User: The target is a DUF1484 domain-containing protein from Burkholderiaceae, possibly just one domain of it, and the binder is a nanobody. How does the starting design sit?

Target sequence: MHNAFSMQSDDASLQPPRGSAEQSAFVSHTHAEKVSDDTLLDSLVTLSKANGTTVVQHGARLAVLGELLASLLTHLPHSMRVAIAASFRNRIEDLMSLSDDRCLPEKYHSALLTEVNRYLNALR

Starting nanobody: QVQLQESGGGLVQPGGSLRLSCAASGDISSFQFMGWYRQSPGKQRELVATIFGDGWTLHVYSVKGRFTISRENAKNAWYLQMNSLKPEDTGVYYCHAVDEDDEESWGQGTQVTVSS

Co-folded model of the target and the binder:
Amino acid sequence: MHNAFSMQSDDASLQPPRGSAEQSAFVSHTHAEKVSDDTLLDSLVTLSKANGTTVVQHGARLAVLGELLASLLTHLPHSMRVAIAASFRNRIEDLMSLSDDRCLPEKYHSALLTEVNRYLNALR
Amino acid sequence: QVQLQESGGGLVQPGGSLRLSCAASGDISSFQFMGWYRQSPGKQRELVATIFGDGWTLHVYSVKGRFTISRENAKNAWYLQMNSLKPEDTGVYYCHAVDEDDEESWGQGTQVTVSS
């Protein structure tokens, strides 16, 4: 993955403050405009960083869950894999019964079916 | 890469039946899963039913018990038998597949209209 997005691009800290101690009062019109622009830029940067942080955190949580699941699956005897696969199918059918949710995009279901198939193959 | 073509749509009265067919241009025996989606006017395309490579099938709640997905590997085709049709089932039905390389394929759609 590119780490360039996290460090490089638009380091707002590269803009020196207008002299941290200077000119407080003489440009109130310019100050109001700059505060508005700076506020918008700060909001966009904050939102982008929050989304990026959240995605990275979800990725880490999924990776850890995936490794735990792999450890469990490799220590299961075949008879337990068969029973777990049957239970897993039932739970997915129940999930599909609850998810007559019109807000879910087609890419959600495509990804869900791909993951379901992957774990069924791992349980064989 | 694989091309999909639906057939069997049409106009039918409530309570009636239709059978949709999806013909693939290549071998489907190694596909991860294949299925059907539908799109009503003004809505997103939604899943209807899926059949996995091992033959396990999933149907969404609104069609369970009324629709049945099936496939014939020898004919490179899969089907949706639609019974007890309701006006709410009206829409464009698309066949869909994901091959062994995670590549998705979609048909162009066939219209199903349930109306008296």

Expert: Every structure here is computed, and every binding outcome is inferred from those structures without measurement. Numbering is sequential along each chain, not by an antibody scheme.

The nanobody lies against a largely helical surface. Its CDR1 residue Phe33 rests on target Leu113 and Thr114. In CDR2, Thr50 meets target Leu113, Phe52 covers Val116 and Asn117, and Leu58 lies against Ile92 and Glu93. Binder Trp56 spans target Arg89, Ile92, Val116 and Leu120 and hydrogen-bonds to Glu93, while binder Asp54 forms a salt bridge with Arg89. Framework residues Tyr37, Arg45 and Trp106 gather around target Glu106.

User: What would you expect from F33S, L58M and E104P together?

Expert: Expect much weaker binding. Binder Phe33 gives up its ring over target Leu113, Leu58 becomes more flexible, and CDR3 Glu104, which only grazes target Ser110, becomes a rigid proline. The variant has no reliable placement, so lost hydrophobic cover is only a guess.

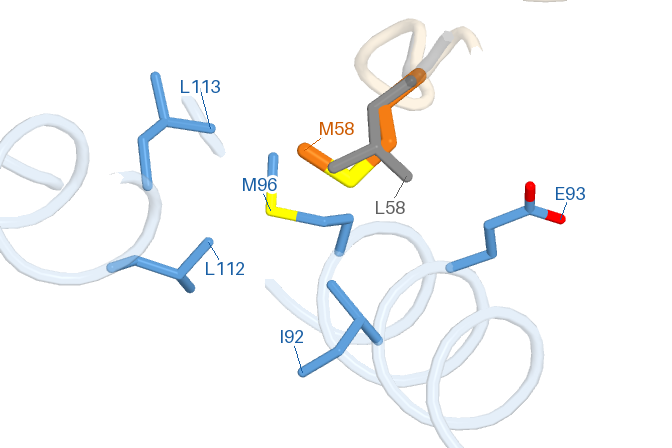
L58M near target Ile92, Glu93 and Met96, with the old side chain gray, the new one orange and target residues blue. Each close-up shows one of several predicted models, with close polar atoms joined by dashes; a bond that most other predictions lack is treated as absent in the text.

User: Do F33L, D54N and L58W favour binding or disfavour it?

Expert: They disfavour it, by prediction. Binder Asn54 lacks the charge that pairs with target Arg89, Leu33 has less surface than phenylalanine, and Trp58 needs more room. With no dependable pose, their effects cannot be separated.

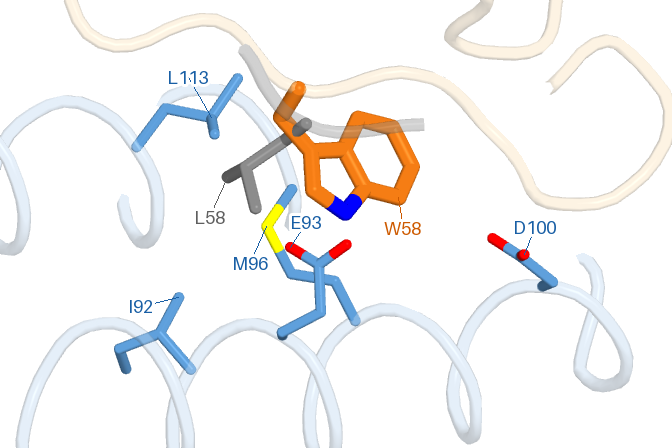
L58W beside target Ile92, Glu93 and Met96.

User: Is the binder worse than the incumbent after F52Y, D54Y and L58F?

Expert: Yes, it is predicted to bind far worse, and its position is uncertain. These replacements enlarge CDR2 side chains and remove the acid facing target Arg89, so crowding or lost charge pairing might be responsible.

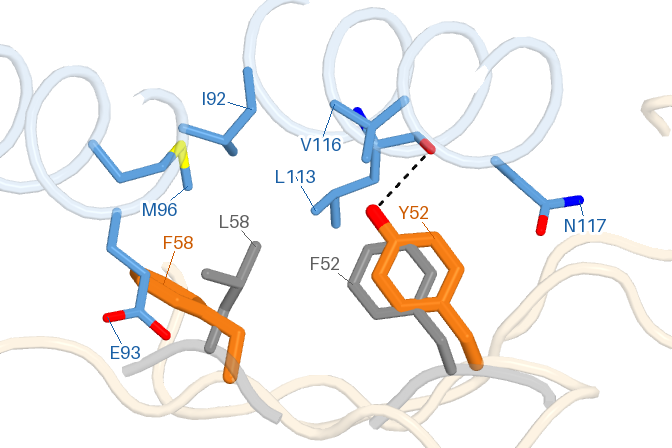
F52Y and L58F with target Ile92, Glu93, Val116 and Asn117.

User: What should I expect from W56E and D102Q?

Expert: Expect weaker binding, likely. Binder Glu56 takes over the salt bridge to target Arg89 from Asp54, but loses tryptophan's contacts with Ile92, Val116, Leu120 and Glu93. Binder position 102 makes no steady contact either way, which points to the missing indole ring as the likelier cost.

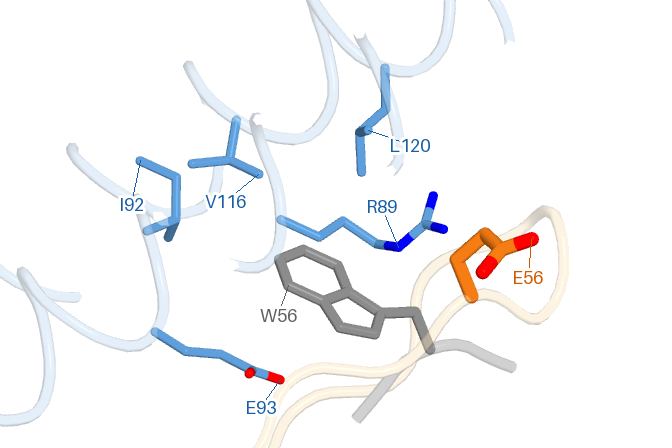
W56E among target Arg89, Ile92, Glu93, Val116 and Leu120.

User: Do F52G, D54E and L58Y help or hinder binding?

Expert: They are predicted to hinder it greatly. Binder Gly52 has no side chain to offer target Val116 and may loosen the loop, Glu54 carries its charge further out, and Tyr58 adds bulk. No convincing pose emerges to tell which matters.

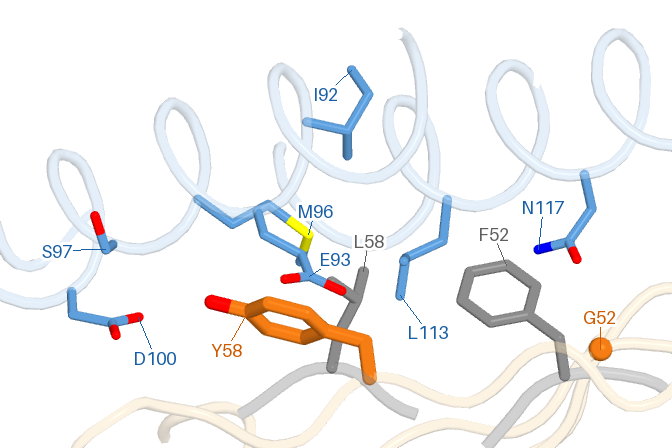
L58Y and F52G with target Glu93, Met96, Leu113 and Asn117.

User: Does the binder fall behind the incumbent with T50V, F52Q and E104Y?

Expert: Yes, far behind in predicted binding. The binder loses a hydroxyl beside target Leu113, trades its ring over Val116 for an amide, and gains a ring in CDR3. Its placement is unresolved, so contacts offer no explanation.

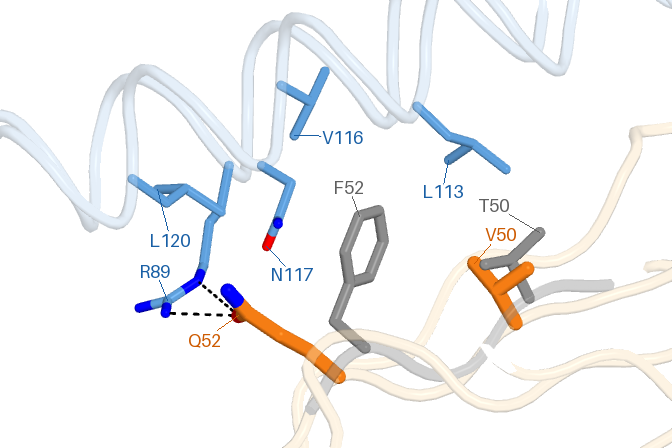
F52Q and T50V near target Leu113, Val116 and Asn117.

User: What would you expect from F52L, D54Y and L58F?

Expert: Expect weaker binding, probably. Binder Leu52 still touches target Val116 and Asn117, and Phe58 extends to Met96. Binder Tyr54 leaves target Arg89 for Leu120, Asn121 and Arg124, and binder Trp56 loses its hydrogen bond to Glu93. The added contacts, including a salt bridge from binder Lys64 to Glu93, apparently do not compensate.

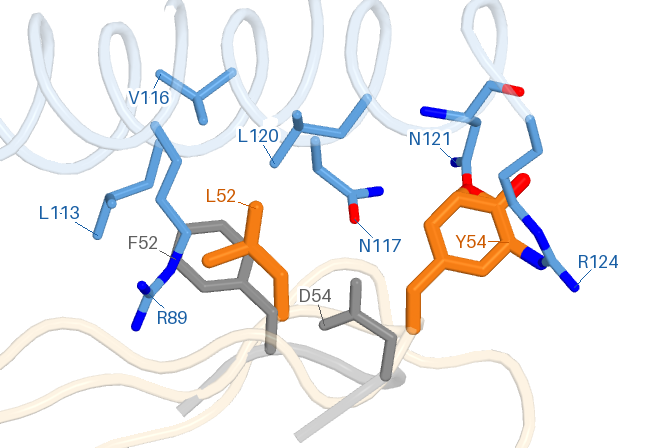
D54Y and F52L with target Arg89, Val116, Leu120 and Arg124.

User: Do T50I and L58Y favour binding or disfavour it?

Expert: Neither, the prediction suggests, so the incumbent stays. Binder Ile50 keeps the contact with target Leu113. Binder Tyr58 leaves target Ile92, lies against Glu93 and Met96, and hydrogen-bonds to Asp100 and the Ser97 backbone. Meanwhile binder Leu47 and Tyr61 lose contacts, so gains and losses may cancel.

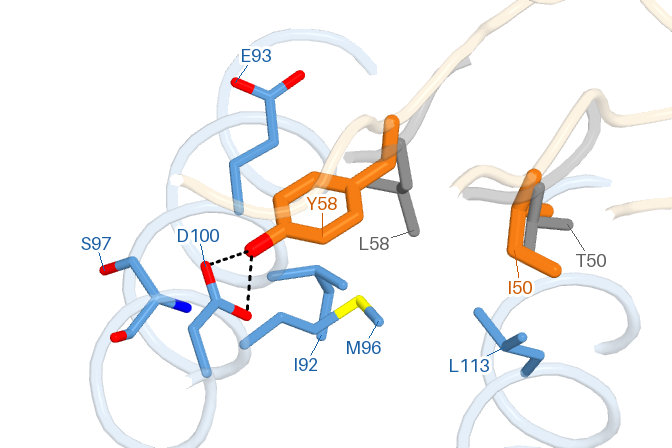
L58Y and T50I with target Met96, Ser97, Asp100 and Leu113.

User: Is the binder worse than the incumbent after Q32N and D102N?

Expert: No, it is predicted to bind better, and both replacements carry forward. Binder Gln32 only brushes target Asn117, whereas the shorter Asn32 sits against it and forms a hydrogen bond. Binder Asn102 sheds a charge and lightly touches target Thr114. Short amides, which both donate and accept hydrogen bonds, may suit this polar stretch, though neither is tested alone.

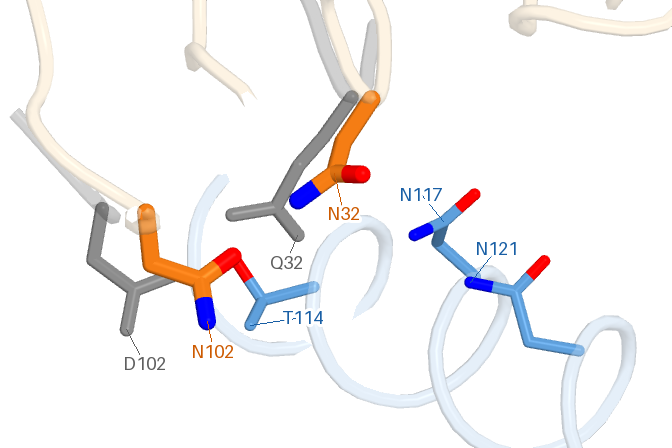
Q32N and D102N near target Thr114, Asn117 and Asn121.

User: What should I expect from F33S and W56V on that incumbent?

Expert: Expect much weaker binding. Binder Phe33 covers target Leu113, Thr114 and now Asn117, while Trp56 reaches from Ile92 to Leu120. Small side chains probably cannot fill either space, though there is no trustworthy pose to confirm it.

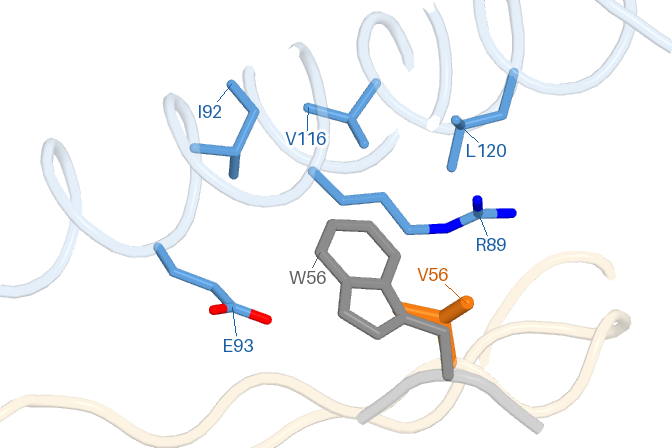
W56V, with the variant laid onto the earlier pose, near target Ile92, Val116 and Leu120.

User: Do N32K and F33Y help or hinder binding?

Expert: They hinder it in the prediction. Binder Lys32 still touches target Asn117 but loses the hydrogen bond. Binder Tyr33 keeps contact with target Leu113 and Asn117 and hydrogen-bonds to Thr114, which seems not to make up the difference.

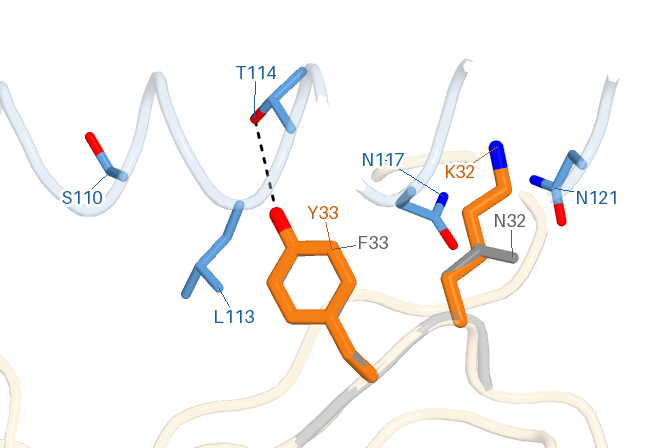
F33Y and N32K near target Leu113, Thr114 and Asn117, with the old binder laid onto the new pose.

User: Does the binder fall behind the incumbent with F33D and L58H?

Expert: Yes, by a large predicted margin, and it finds no clear placement. Binder Asp33 puts a charge where a ring covers target Leu113, and His58 brings polarity toward Ile92. Burying either could be costly.

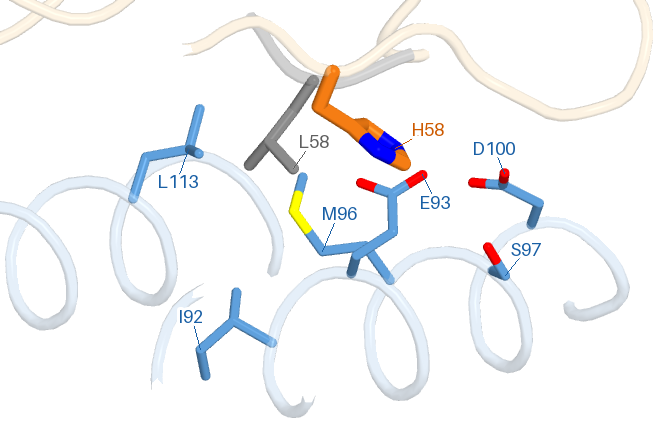
L58H beside target Ile92, Glu93 and Met96.

User: What would you expect from S30R, M34E and F52T?

Expert: Expect stronger binding, probably, and this variant becomes the incumbent. Binder positions 30 and 34 make no steady target contact before or after. Binder Phe52 lies across target Leu113, Val116 and Asn117, whereas Thr52 merely skims Arg89.

The pose shifts: binder Asn32 adds a hydrogen bond to target Asn121, binder Tyr37 moves from Glu106 to Ser110, and binder Phe33 leaves Thr114. The smaller threonine may allow this reseating, but the credit belongs to the whole set.

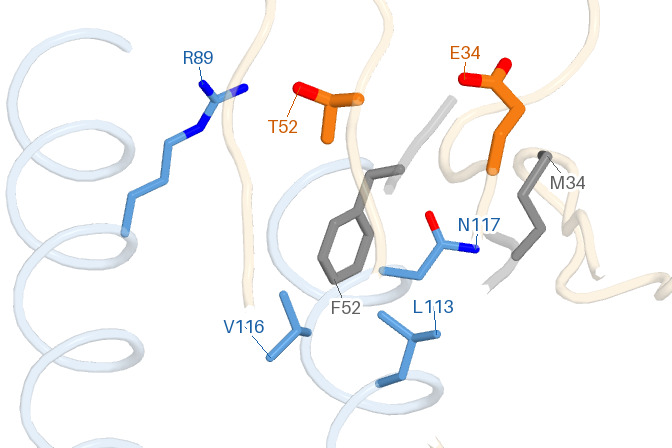
F52T and M34E with target Arg89, Leu113, Val116 and Asn117.

User: Do T52Y and D54W favour binding or disfavour it?

Expert: They strongly disfavour predicted binding. Binder Trp54 cannot keep the salt bridge to target Arg89, and Tyr52 returns bulk to a spot where threonine hardly touches anything. Crowding is plausible, but the pose is too uncertain to show it.

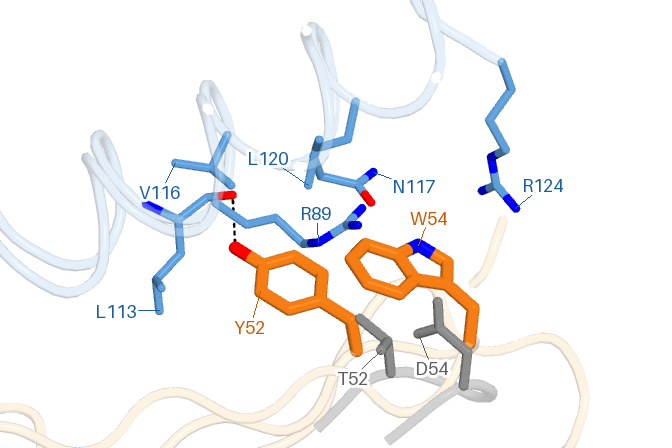
T52Y and D54W near target Arg89, Val116, Leu120 and Arg124.

User: Is the binder worse than the incumbent after F33P, T50A and T52I?

Expert: Yes, it is predicted to bind far worse. Binder Pro33 and Ala50 still touch target Leu113, and Ile52 gains contact with Leu113, Val116 and Asn117. However, the pose shifts and binder Asn32 loses its hydrogen bonds to target Asn117 and Asn121. Extra hydrophobic contact at position 52 apparently cannot offset the losses.

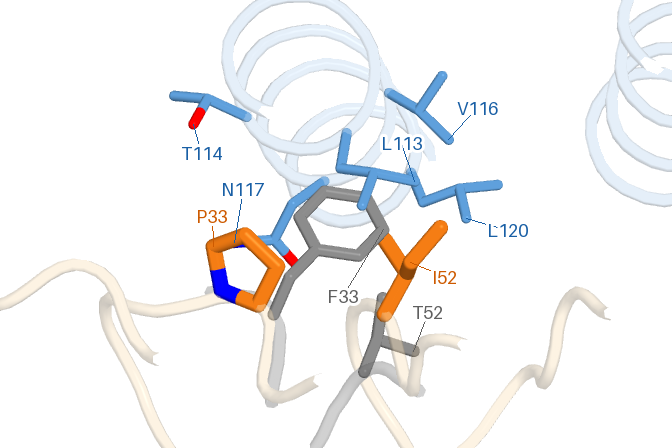
F33P and T52I near target Leu113, Thr114 and Val116, with the old binder laid onto the new pose.

User: What should I expect from F33Q, E100T and N102E?

Expert: Expect much weaker binding. In the incumbent, binder Glu100 forms a salt bridge with target Arg124, and binder Asn102 hydrogen-bonds to Asn117 and the Thr114 backbone. Thr100 lacks the charge, Glu102 cannot donate those bonds, and Gln33 removes the ring over target Leu113. Any could contribute, as no pose is dependable.

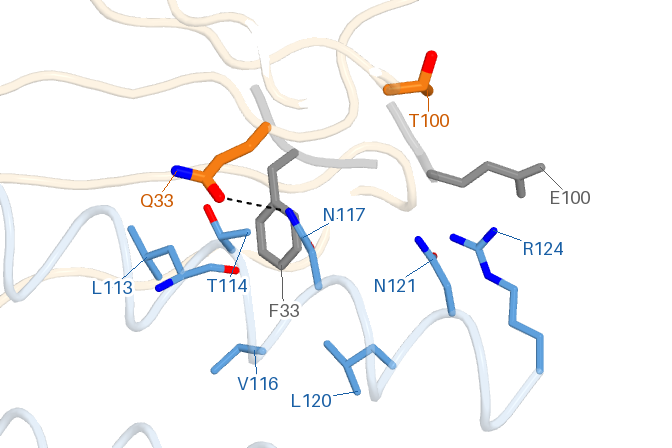
F33Q and E100T with target Leu113, Asn117, Asn121 and Arg124.

User: Do N32Q, T52F and N102D help or hinder binding?

Expert: They are predicted to hinder it greatly. All restore starting residues, and the pose shifts. Binder Gln32 bonds to target Asn117 but no longer Asn121, Phe52 returns to Val116 and Asn117, and Asp102 has no steady contact. Binder Arg30 and Glu34 remain, so they seem insufficient by themselves.

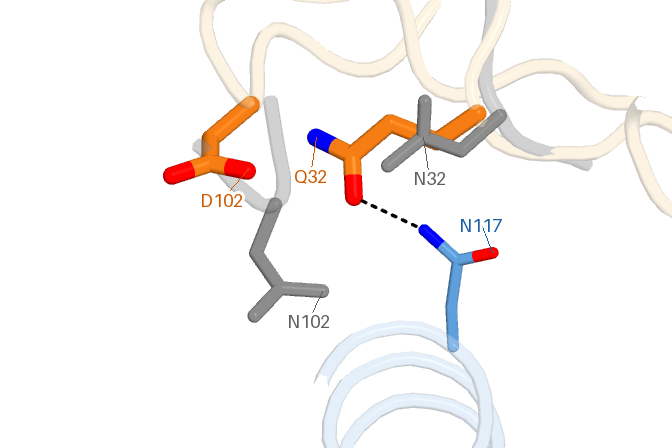
N32Q and N102D near target Asn117, with the old binder laid onto the new pose.

User: Does the binder fall behind the incumbent with N32R and D54E?

Expert: Yes, far behind in predicted binding, with no settled pose. Binder Arg32 may be too long to copy asparagine's bonds to target Asn117 and Asn121. Binder Glu54 keeps its charge but may meet target Arg89 less neatly.

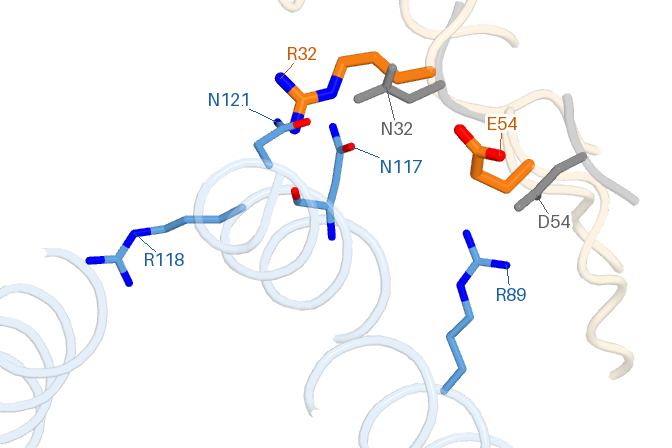
D54E and N32R near target Arg89, Asn117 and Asn121, with the variant laid onto the earlier pose.

User: Which design comes out best overall?

Expert: The one carrying S30R, Q32N, M34E, F52T and D102N. It is predicted to bind far better than the start, with moderate confidence in its interface.

Final nanobody: QVQLQESGGGLVQPGGSLRLSCAASGDISRFNFEGWYRQSPGKQRELVATITGDGWTLHVYSVKGRFTISRENAKNAWYLQMNSLKPEDTGVYYCHAVDEDNEESWGQGTQVTVSS

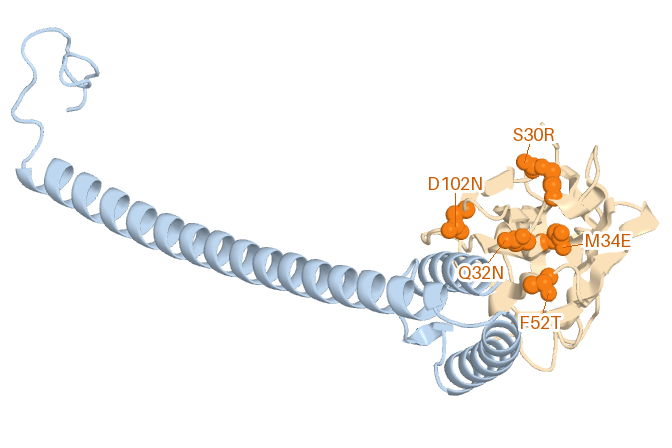
The final complex, with the target pale blue, the binder pale orange and side chains that differ from the start as orange spheres.

User: What does this target want from a binder?

Expert: The predictions favour hydrophobic cover bordered by well-placed polar groups. On the binder, that means Phe33 over target Leu113 and Trp56 across Ile92, Val116 and Leu120. They favour short amides at binder positions 32 and 102, bonding to target Asn117, Asn121 and the Thr114 backbone, and acids at 54 and 100, facing target Arg89 and Arg124.

Threonine suits binder position 52 in the final pose, though small size alone is no guarantee, since the glycine variant fares badly. Binder positions 50 and 58 show some latitude, accepting isoleucine and tyrosine together in the starting design. Binder Glu46 remains near target Asp101 and Glu106, a possible repulsion left untested.

The predictions argue against replacing binder Phe33, Asp54 or Trp56, placing long basic side chains at 32, or putting an acid at 102. Because every variant combines replacements, these preferences are inferences from groups of changes.